Editing a minibinder against a Helicobacter DUF1792 protein

A site that mixes greasy side chains with charged groups and exposed backbone poses a chemical problem: a binder has to displace water from all of them and offer suitable partners in return. Here the site belongs to a DUF1792 domain-containing protein from Helicobacter sp. MIT 03-1614, and the binder has 66 residues. All structures and binding outcomes below are computed, not measured.

Target sequence: MKKYLVPHKEYGATEMSQIYATLEKYDFERHYALLKQLFVDKKIVVICGDKVLANVQYSIFEGVKEIFYIYGATKHAYQGVPRLKEQILKFSKDYVLIFALGPAGKALGYEMFKLGYRVLDIGHSIKDYDAYKRNVKMDLQGIAEFFAPDE

Starting binder sequence: MEEEIEKALEKIAKEEGDPYVAAQKLLEELRKSGELTPETAVAVLEAQDRLIEKYIKKLKEEDKNN

The predicted pose of the binder on its target:
Amino acid sequence: MKKYLVPHKEYGATEMSQIYATLEKYDFERHYALLKQLFVDKKIVVICGDKVLANVQYSIFEGVKEIFYIYGATKHAYQGVPRLKEQILKFSKDYVLIFALGPAGKALGYEMFKLGYRVLDIGHSIKDYDAYKRNVKMDLQGIAEFFAPDE
Amino acid sequence: MEEEIEKALEKIAKEEGDPYVAAQKLLEELRKSGELTPETAVAVLEAQDRLIEKYIKKLKEEDKNN
Repeated sequence: MKKYLVPHKEYGATEMSQIYATLEKYDFERHYALLKQLFVDKKIVVICGDKVLANVQYSIFEGVKEIFYIYGATKHAYQGVPRLKEQILKFSKDYVLIFALGPAGKALGYEMFKLGYRVLDIGHSIKDYDAYKRNVKMDLQGIAEFFAPDE
Repeated sequence: MEEEIEKALEKIAKEEGDPYVAAQKLLEELRKSGELTPETAVAVLEAQDRLIEKYIKKLKEEDKNN
């Protein structure tokens, strides 16, 4: 029985950061409230693609103490990792690192975790939360294009 | 099955430090073993949210002590 999943989509690991796009039914309000509590009143650094924030109307980061953005290119992301690491190292470990940069971001996030930072990779949750707040659902083909990092 | 998924997720999250990365890794493991179904995928998501609840409670206790 597939009552929790959006029809016509083969599901994989990436879909767990796109729960609104992926699921027909789930306690989305609880999920996003939990996610927001991980960084509310925290100082955060967001490492994300330069187009992730485009057209975002509702920010999941509302209520953070401080926020800085470090933008990585979504194409050739592995080649840019040393530069991103240098930028991140300028921030003290008081900052929670939030990654939304895909596979290269997950690798870098693990490196920073081993260096003693608190790290959270939220995948596509920035755009997924915005879609949830705007009550926008698309078919699975349109969803893939809407959230794709194609710049 | 749900209990096994939750235990596996907690183990991976402890090593990765991030419940979202842990859930993604567990889903990949289930896919490779042929155990990824709609039911197991939702079970991983529910376990992820329960783990996040535990983590938030722990952080709030630490903030109270600081």

Each trial edits the incumbent, meaning the best binder so far. The first incumbent is the starting design, which has no reliable predicted placement on the target.

Problem: Binder Asp18 lies in a loop, with no contacts that can be trusted. In what direction, if any, would Asp18 to Leu move predicted binding?

Solution: Upward, and the edit is kept. The binder now takes a defined position, with Leu18 against target Leu120. Trading a charge for a hydrocarbon probably suits this nonpolar neighbour.

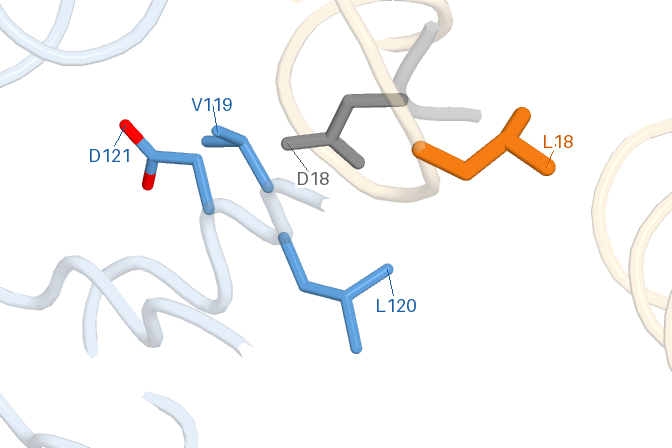
Asp18 to Leu beside target Val119, Leu120 and Asp121, with the old side chain gray, the new one orange and target residues blue. The close-ups each come from a single predicted structure, whose polar contacts are dashed; the description keeps to bonds found in a majority of the models.

Problem: Binder Ile52, in helix 3, rests against target Leu34 and Leu38. How is the computed favourability of binding affected by Ile52 to Gln?

Solution: It goes down, and the incumbent stays. The variant cannot be placed reliably, plausibly because an amide gives up water without finding hydrogen-bond partners among the leucines.

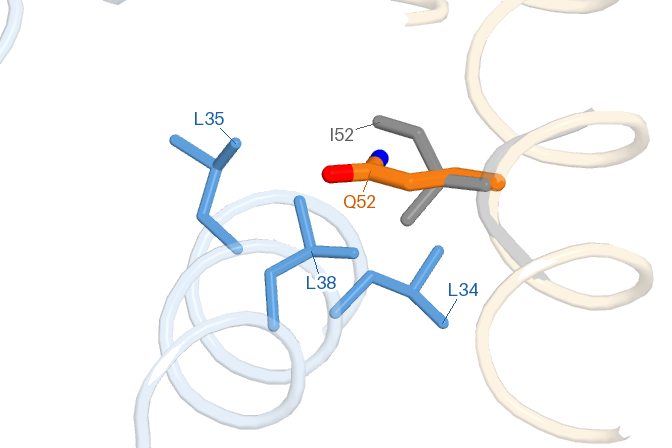
Ile52 to Gln, overlaid on the earlier pose, with target Leu34, Leu35 and Leu38.

Problem: Binder Gln24, in helix 2, touches target Ala13 and hydrogen-bonds to Lys106. Binder Ile56, in helix 3, meets target Leu34, Gln37 and Leu38. Is the variant carrying Gln24 to Asp and Ile56 to Gln predicted to bind less well than the incumbent?

Solution: Yes, weaker binding is predicted, so both edits are dropped. No dependable pose emerges. Shorter reach at 24 or added polarity at 56 could be responsible.

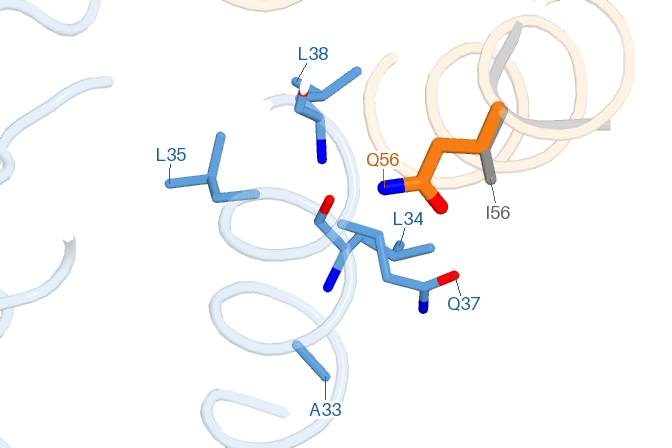
Ile56 to Gln, overlaid on the earlier pose, with target Leu34, Gln37 and Leu38.

Problem: Binder Tyr20, in helix 2, contacts target Met16, Leu35, Asp121 and Ile122 and hydrogen-bonds to His31. In helix 3, binder Leu45 meets target Met16, Ile19, Leu23 and Tyr26, while binder Asp49 hydrogen-bonds to target Tyr26 and His31. Are Tyr20 to His, Leu45 to His and Asp49 to Tyr together predicted to strengthen or weaken binding?

Solution: They are predicted to weaken it greatly, and none is kept. The binder's placement becomes uncertain. Two packing residues turn more polar and a small acid becomes bulky, so several causes are plausible.

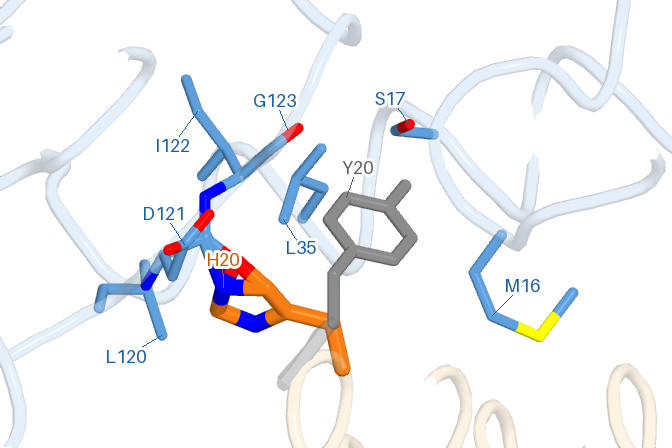
Tyr20 to His with target Met16, Leu35, Asp121 and Ile122.

Problem: Binder Ile12, in helix 1, has no consistent target contact, and binder Val21, in helix 2, grazes target Asp121. Binder Gln24 still meets target Ala13 and Lys106. Is the combination of Ile12 to Leu, Val21 to Ala and Gln24 to Glu a gain or a loss for predicted binding?

Solution: Seemingly a loss, so the incumbent stands. With no trustworthy pose, the contacts cannot explain why.

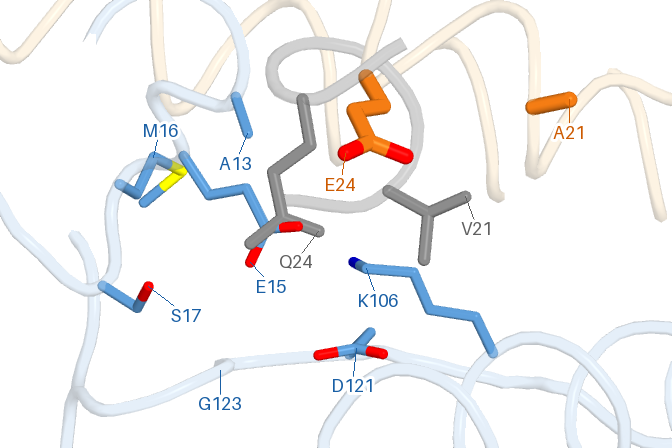
Gln24 to Glu and Val21 to Ala with target Ala13, Glu15, Lys106 and Asp121.

Problem: Binder Val21 brushes target Asp121, and binder Leu27, also in helix 2, leans on target Met16. How do Val21 to Ser and Leu27 to Arg change predicted affinity?

Solution: They probably lower it, and the pair is set aside. The variant has no settled pose. Both edits make helix 2 more polar, but their effects cannot be separated.

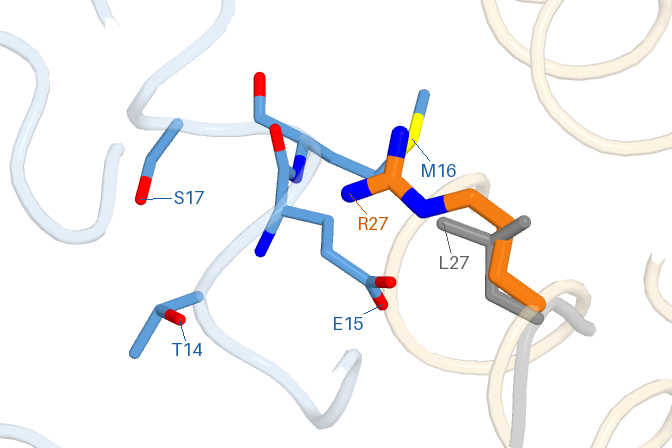
Leu27 to Arg, overlaid on the earlier pose, with target Thr14, Glu15, Met16 and Ser17.

Problem: In the binder's loop, Gly17 skims target Val119 and Leu18 meets target Leu120. Binder Leu45 covers target Met16, Ile19, Leu23 and Tyr26. In what direction, if any, would Gly17 to Tyr, Leu18 to Val and Leu45 to Phe move modelled binding?

Solution: Upward, and all three carry forward. Binder Tyr17 lies across target Gly109, Tyr110, Phe113 and Val119, while binder Val18 only grazes target Asp121. Binder Phe45 retains target Ile19, Leu23 and Tyr26, along with a hydrogen bond from its own backbone to Tyr26. The pose shifts, binder Asp49 gains a salt bridge to target Arg30, and binder Leu36 leaves target Tyr11. The new aromatic packing at 17 is a likely contributor, though this trial does not isolate it.

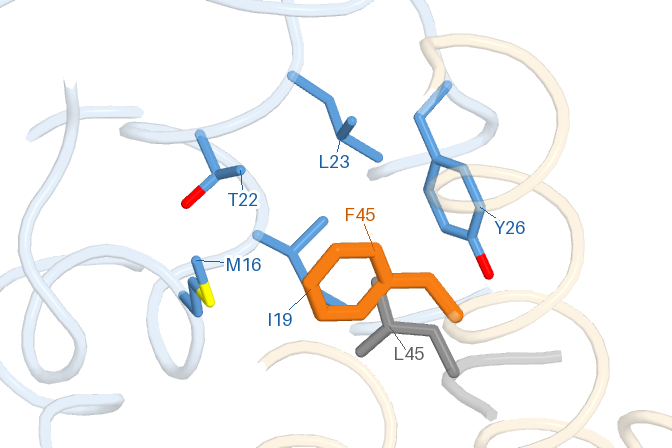
Leu45 to Phe with target Met16, Ile19, Leu23 and Tyr26.

Problem: Binder Ile56 sits against target Leu34, Gln37 and Leu38. How is the computed favourability of binding affected by Ile56 to Tyr?

Solution: It goes down sharply, and Ile56 stays. No reliable pose remains, suggesting that a long, rigid ring fits poorly where a compact branched chain is accommodated.

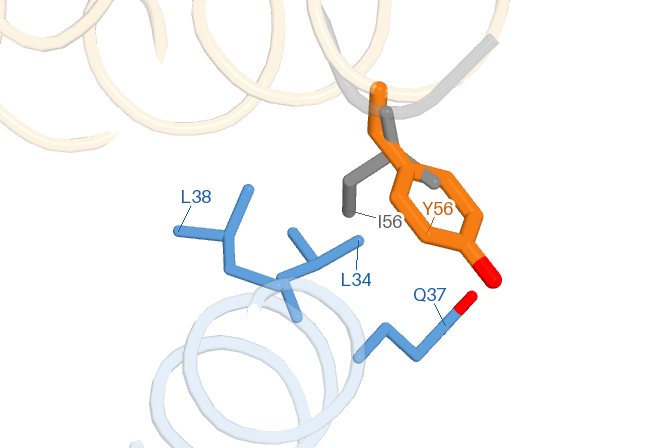
Ile56 to Tyr, overlaid on the earlier pose, with target Leu34, Gln37 and Leu38.

Problem: Binder Leu36, in a loop, has no lasting target contact. In binder helix 3, Val42 touches target Leu23, and Phe45 covers target Ile19, Leu23 and Tyr26. Is weaker binding expected from Leu36 to Val, Val42 to Tyr and Phe45 to Ile?

Solution: Yes, weaker binding is expected, and the incumbent holds. Binder Val36 remains unengaged, Tyr42 adds target Tyr26, and Ile45 adds target Met16. Binder Asp49 also gains packing against target Tyr26, but the backbone at binder positions 45 and 46 stops hydrogen-bonding to it. Those losses may outweigh the added packing.

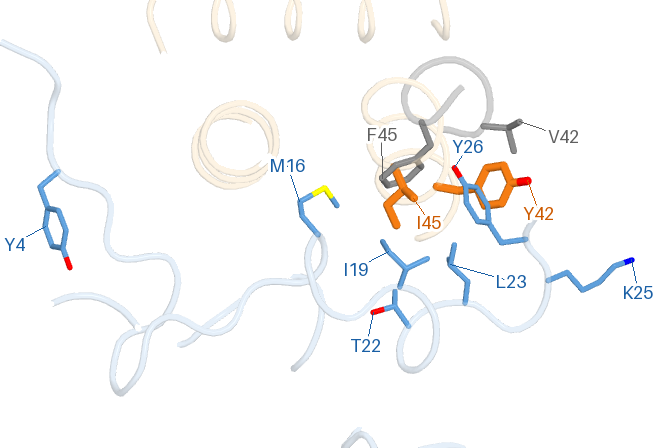
Phe45 to Ile and Val42 to Tyr with target Met16, Ile19, Leu23 and Tyr26.

Problem: Binder Tyr17 covers target Gly109, Tyr110, Phe113 and Val119, and binder Phe45 meets target Ile19, Leu23 and Tyr26. Are Tyr17 to Gly and Phe45 to Leu predicted to strengthen or weaken binding?

Solution: They are predicted to weaken it, so both rings stay. Binder Gly17 scarcely reaches target Phe113, Leu45 exchanges target Leu23 for Met16, and binder Tyr20 loses a hydrogen bond to target Ser125. Burying less nonpolar surface is a likely cost.

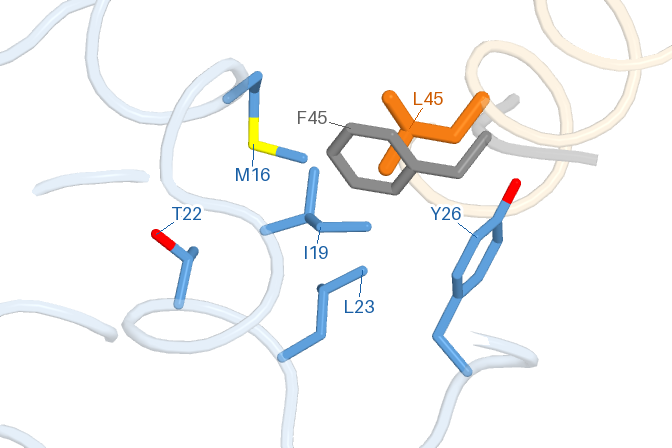
Phe45 to Leu with target Met16, Ile19, Leu23 and Tyr26.

Problem: Binder Asp49 hydrogen-bonds to target Tyr26 and His31 and pairs with Arg30. Further along helix 3, binder Asp63 forms salt bridges with target Lys42 and Arg118. Is Asp49 to Gln with Asp63 to Ser a gain or a loss for predicted binding?

Solution: Seemingly a large loss, and neither edit survives. The pose becomes uncertain, plausibly because two acids facing basic target residues disappear at once.

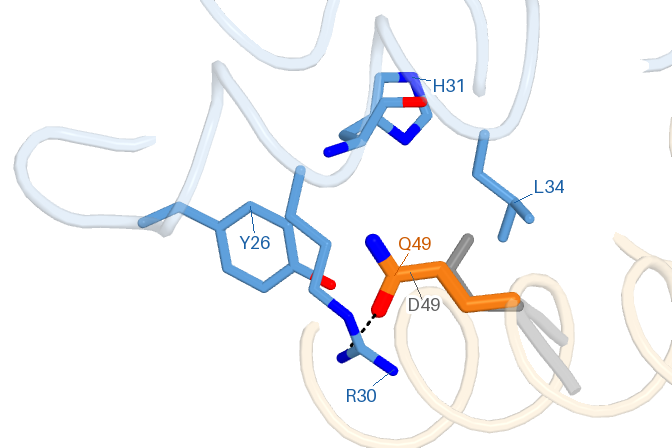
Asp49 to Gln with target Tyr26, Arg30, His31 and Leu34.

Problem: Binder Leu27 touches target Met16, and binder Leu59, in helix 3, touches target Arg118. How do Leu27 to Arg and Leu59 to Tyr change predicted affinity?

Solution: They probably raise it, and this variant becomes the incumbent. Binder Arg27 keeps target Met16, while Tyr59 spans target Leu38, Arg118 and Leu120. In a shifted pose, binder Tyr17 hydrogen-bonds to the target backbone at Lys106 and Tyr110, and binder Phe45 reaches target Thr22. Binder Glu46 loses its backbone bond to target Tyr26, and binder Tyr55 leaves target Leu38. The wider reach of Tyr59 is an attractive explanation, but neither edit is tested alone, and Arg27 has now appeared in both a loss and a gain.

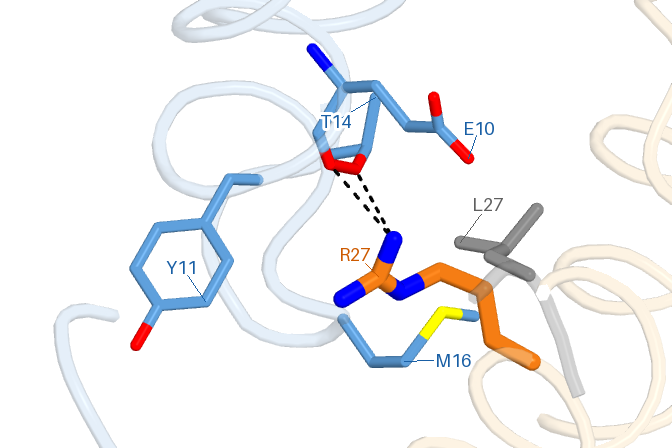
Leu27 to Arg with target Glu10, Tyr11, Thr14 and Met16.

Problem: Binder Tyr17 now bonds to the target backbone as well as covering target Gly109, Tyr110, Phe113 and Val119. In what direction, if any, would Tyr17 to Gly alone move predicted binding?

Solution: Steeply downward, so Tyr17 stays. The binder has no dependable placement without it. This single edit isolates the tyrosine's importance, which probably combines ring packing, hydrogen bonding and a less floppy loop than glycine allows.

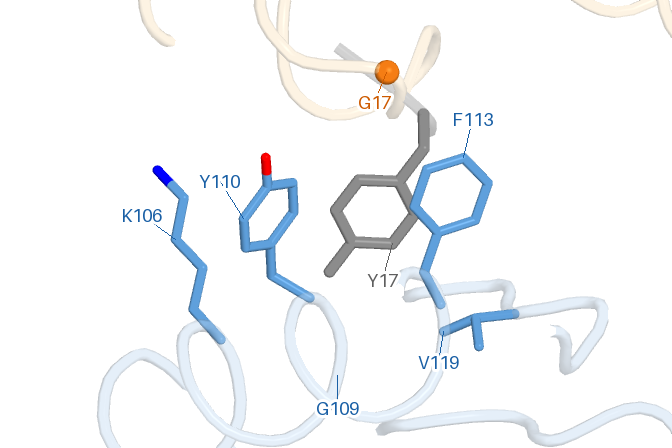
Tyr17 to Gly, overlaid on the earlier pose, with target Lys106, Tyr110, Phe113 and Val119.

Problem: Binder Gln24 touches target Glu15 and Met16 and hydrogen-bonds to the latter's backbone. Binder Val44, in helix 3, also touches target Met16. How is the computed favourability of binding affected by Gln24 to Asn and Val44 to Phe?

Solution: It goes down, and the incumbent remains. Binder Asn24 only brushes target Ala13 and Lys106, while Phe44 keeps target Met16. The pose shifts, separating binder Val18 from target Asp121 and binder Ala23 from target Met16. The shorter amide may fall short of the backbone, or the ring may crowd the methionine.

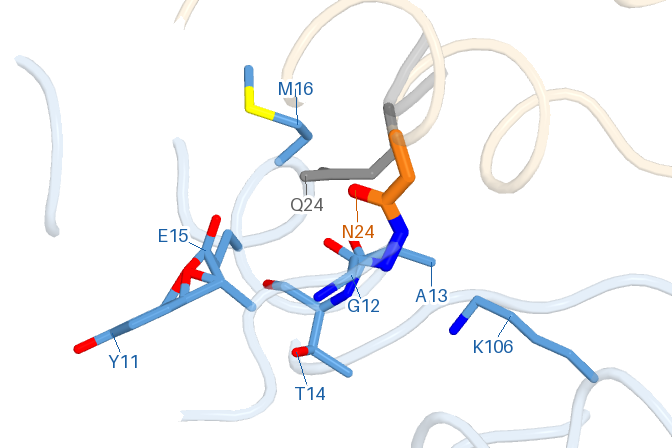
Gln24 to Asn with target Ala13, Glu15, Met16 and Lys106.

Problem: In the binder's loop, Val18 rests on target Asp121, while binder Pro19 has no consistent target contact. Is the variant carrying Val18 to Leu and Pro19 to Ser expected to bind less well than the incumbent?

Solution: No; better binding is expected, and both edits are adopted. Binder Leu18 reaches target Leu38 and Leu120 and makes a backbone-to-backbone hydrogen bond with target Asp121, which binder Ser19 lightly touches. Binder Val42 gains target Tyr26 and binder Ile52 gains target Leu35, although binder Asp49 loses its salt bridge to target Arg30. Leucine's length may fill the nonpolar patch better, and removing proline may let the backbones align.

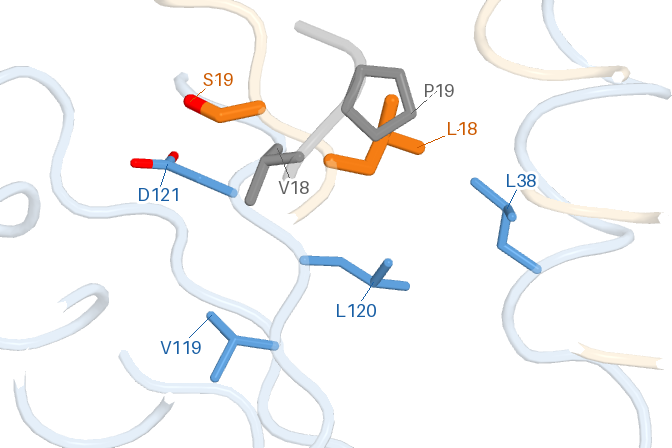
Val18 to Leu and Pro19 to Ser with target Leu38, Val119, Leu120 and Asp121.

Problem: Binder Ala23 and Arg27, in helix 2, both contact target Met16. Are Ala23 to Leu and Arg27 to Lys predicted to strengthen or weaken binding?

Solution: They are predicted to weaken it greatly and are discarded. Binder Leu23 hardly meets target Met16, whereas Lys27 retains it and adds target Phe146 and a salt bridge to target Glu15. Leucine may be too bulky at 23, but the contacts do not explain so large a drop.

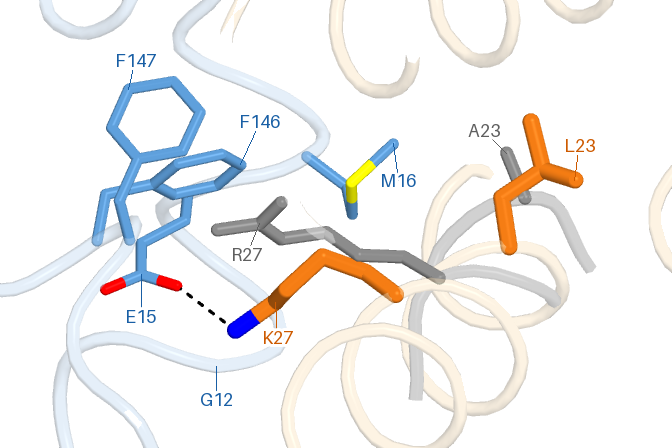
Arg27 to Lys and Ala23 to Leu with target Glu15, Met16 and Phe146.

Problem: Binder Tyr59 lies against target Leu38, Arg118 and Leu120. Is Tyr59 to Gln a gain or a loss for predicted binding?

Solution: Seemingly a heavy loss, and Tyr59 is retained. The variant cannot be positioned with confidence. A flexible amide probably cannot replace the broad ring against the two leucines and the arginine.

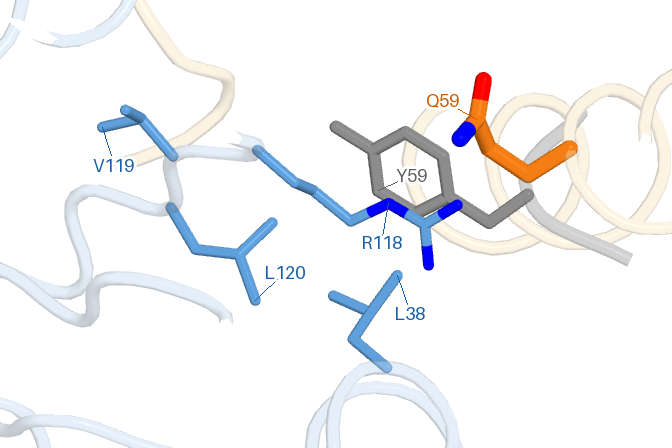
Tyr59 to Gln, overlaid on the earlier pose, with target Leu38, Arg118 and Leu120.

Problem: Binder Val21 touches target Lys106, binder Asp49 hydrogen-bonds to target Tyr26 and His31, and binder Tyr59 spans target Leu38, Arg118 and Leu120. How do Val21 to Ile, Asp49 to Asn and Tyr59 to Ile change predicted affinity?

Solution: They probably lower it greatly, and the incumbent stays. Binder Ile21 keeps its contact and Asn49 keeps both hydrogen bonds, but Ile59 reaches only target Arg118. Binder Tyr17 loses its bond to the backbone of target Tyr110, and binder Phe45 parts from target Tyr26, which gains a bond to binder Glu46. Reduced coverage at 59 fits the earlier results there, though the lost charge at 49 may also matter.

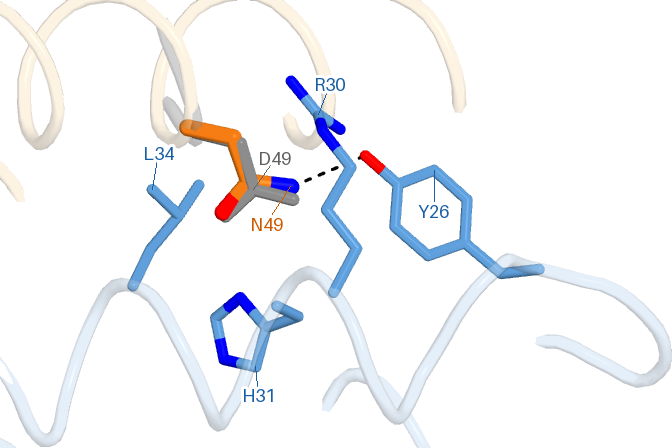
Asp49 to Asn with target Tyr26, Arg30, His31 and Leu34.

Problem: In binder helix 3, Glu46 touches target Tyr26, Ile52 meets target Leu34, Leu35 and Leu38, and Glu53 touches target Leu34 and forms a salt bridge with target Arg30. In what direction, if any, would Glu46 to Leu, Ile52 to Val and Glu53 to Gln move predicted binding?

Solution: Far downward, and the edits are rejected. No reliable pose is found. Thinner packing at 52 and the missing charge at 53 are plausible causes, although the edit at 46 cannot be excluded.

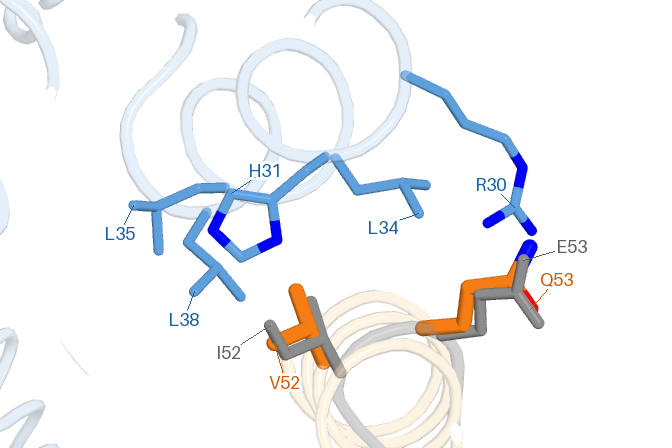
Ile52 to Val and Glu53 to Gln with target Arg30, Leu34, Leu35 and Leu38.

The best design overall is the incumbent that emerges from Val18 to Leu with Pro19 to Ser. It is predicted to bind far better than the start, from which it differs by Gly17 to Tyr, Asp18 to Leu, Pro19 to Ser, Leu27 to Arg, Leu45 to Phe and Leu59 to Tyr.

Final binder sequence: MEEEIEKALEKIAKEEYLSYVAAQKLREELRKSGELTPETAVAVFEAQDRLIEKYIKKYKEEDKNN

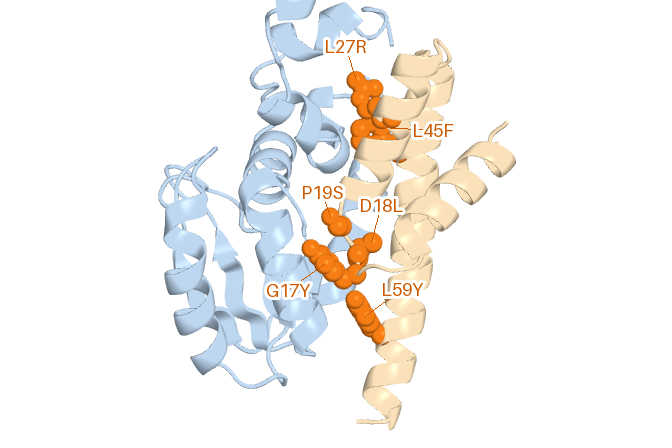
The final complex, with the target pale blue, the binder pale orange and side chains that differ from the start as orange spheres.

The predictions favor a binder whose loop and helix 3 share the target's nonpolar surface. Single edits give the firmest support to tyrosine at binder position 17, against target Tyr110 and Phe113; leucine rather than aspartate at 18, beside target Leu120; isoleucines at 52 and 56, against target Leu34 and Leu38; and tyrosine at 59, spanning target Leu38, Arg118 and Leu120.

With less certainty, because the edits come in groups, they favor binder Tyr20, a small Ala23 and a hydrogen-bonding Gln24 around target Met16, and binder Phe45 against target Ile19, Leu23 and Tyr26. They also favor acids at binder position 49, facing target Tyr26 and His31; at 53, facing target Arg30; and at 63, facing target Lys42 and Arg118. On the binder, they disfavor removing the rings at 17 or 59, placing an amide at 52 or 56, enlarging 56 to tyrosine, and combinations that neutralize those acids.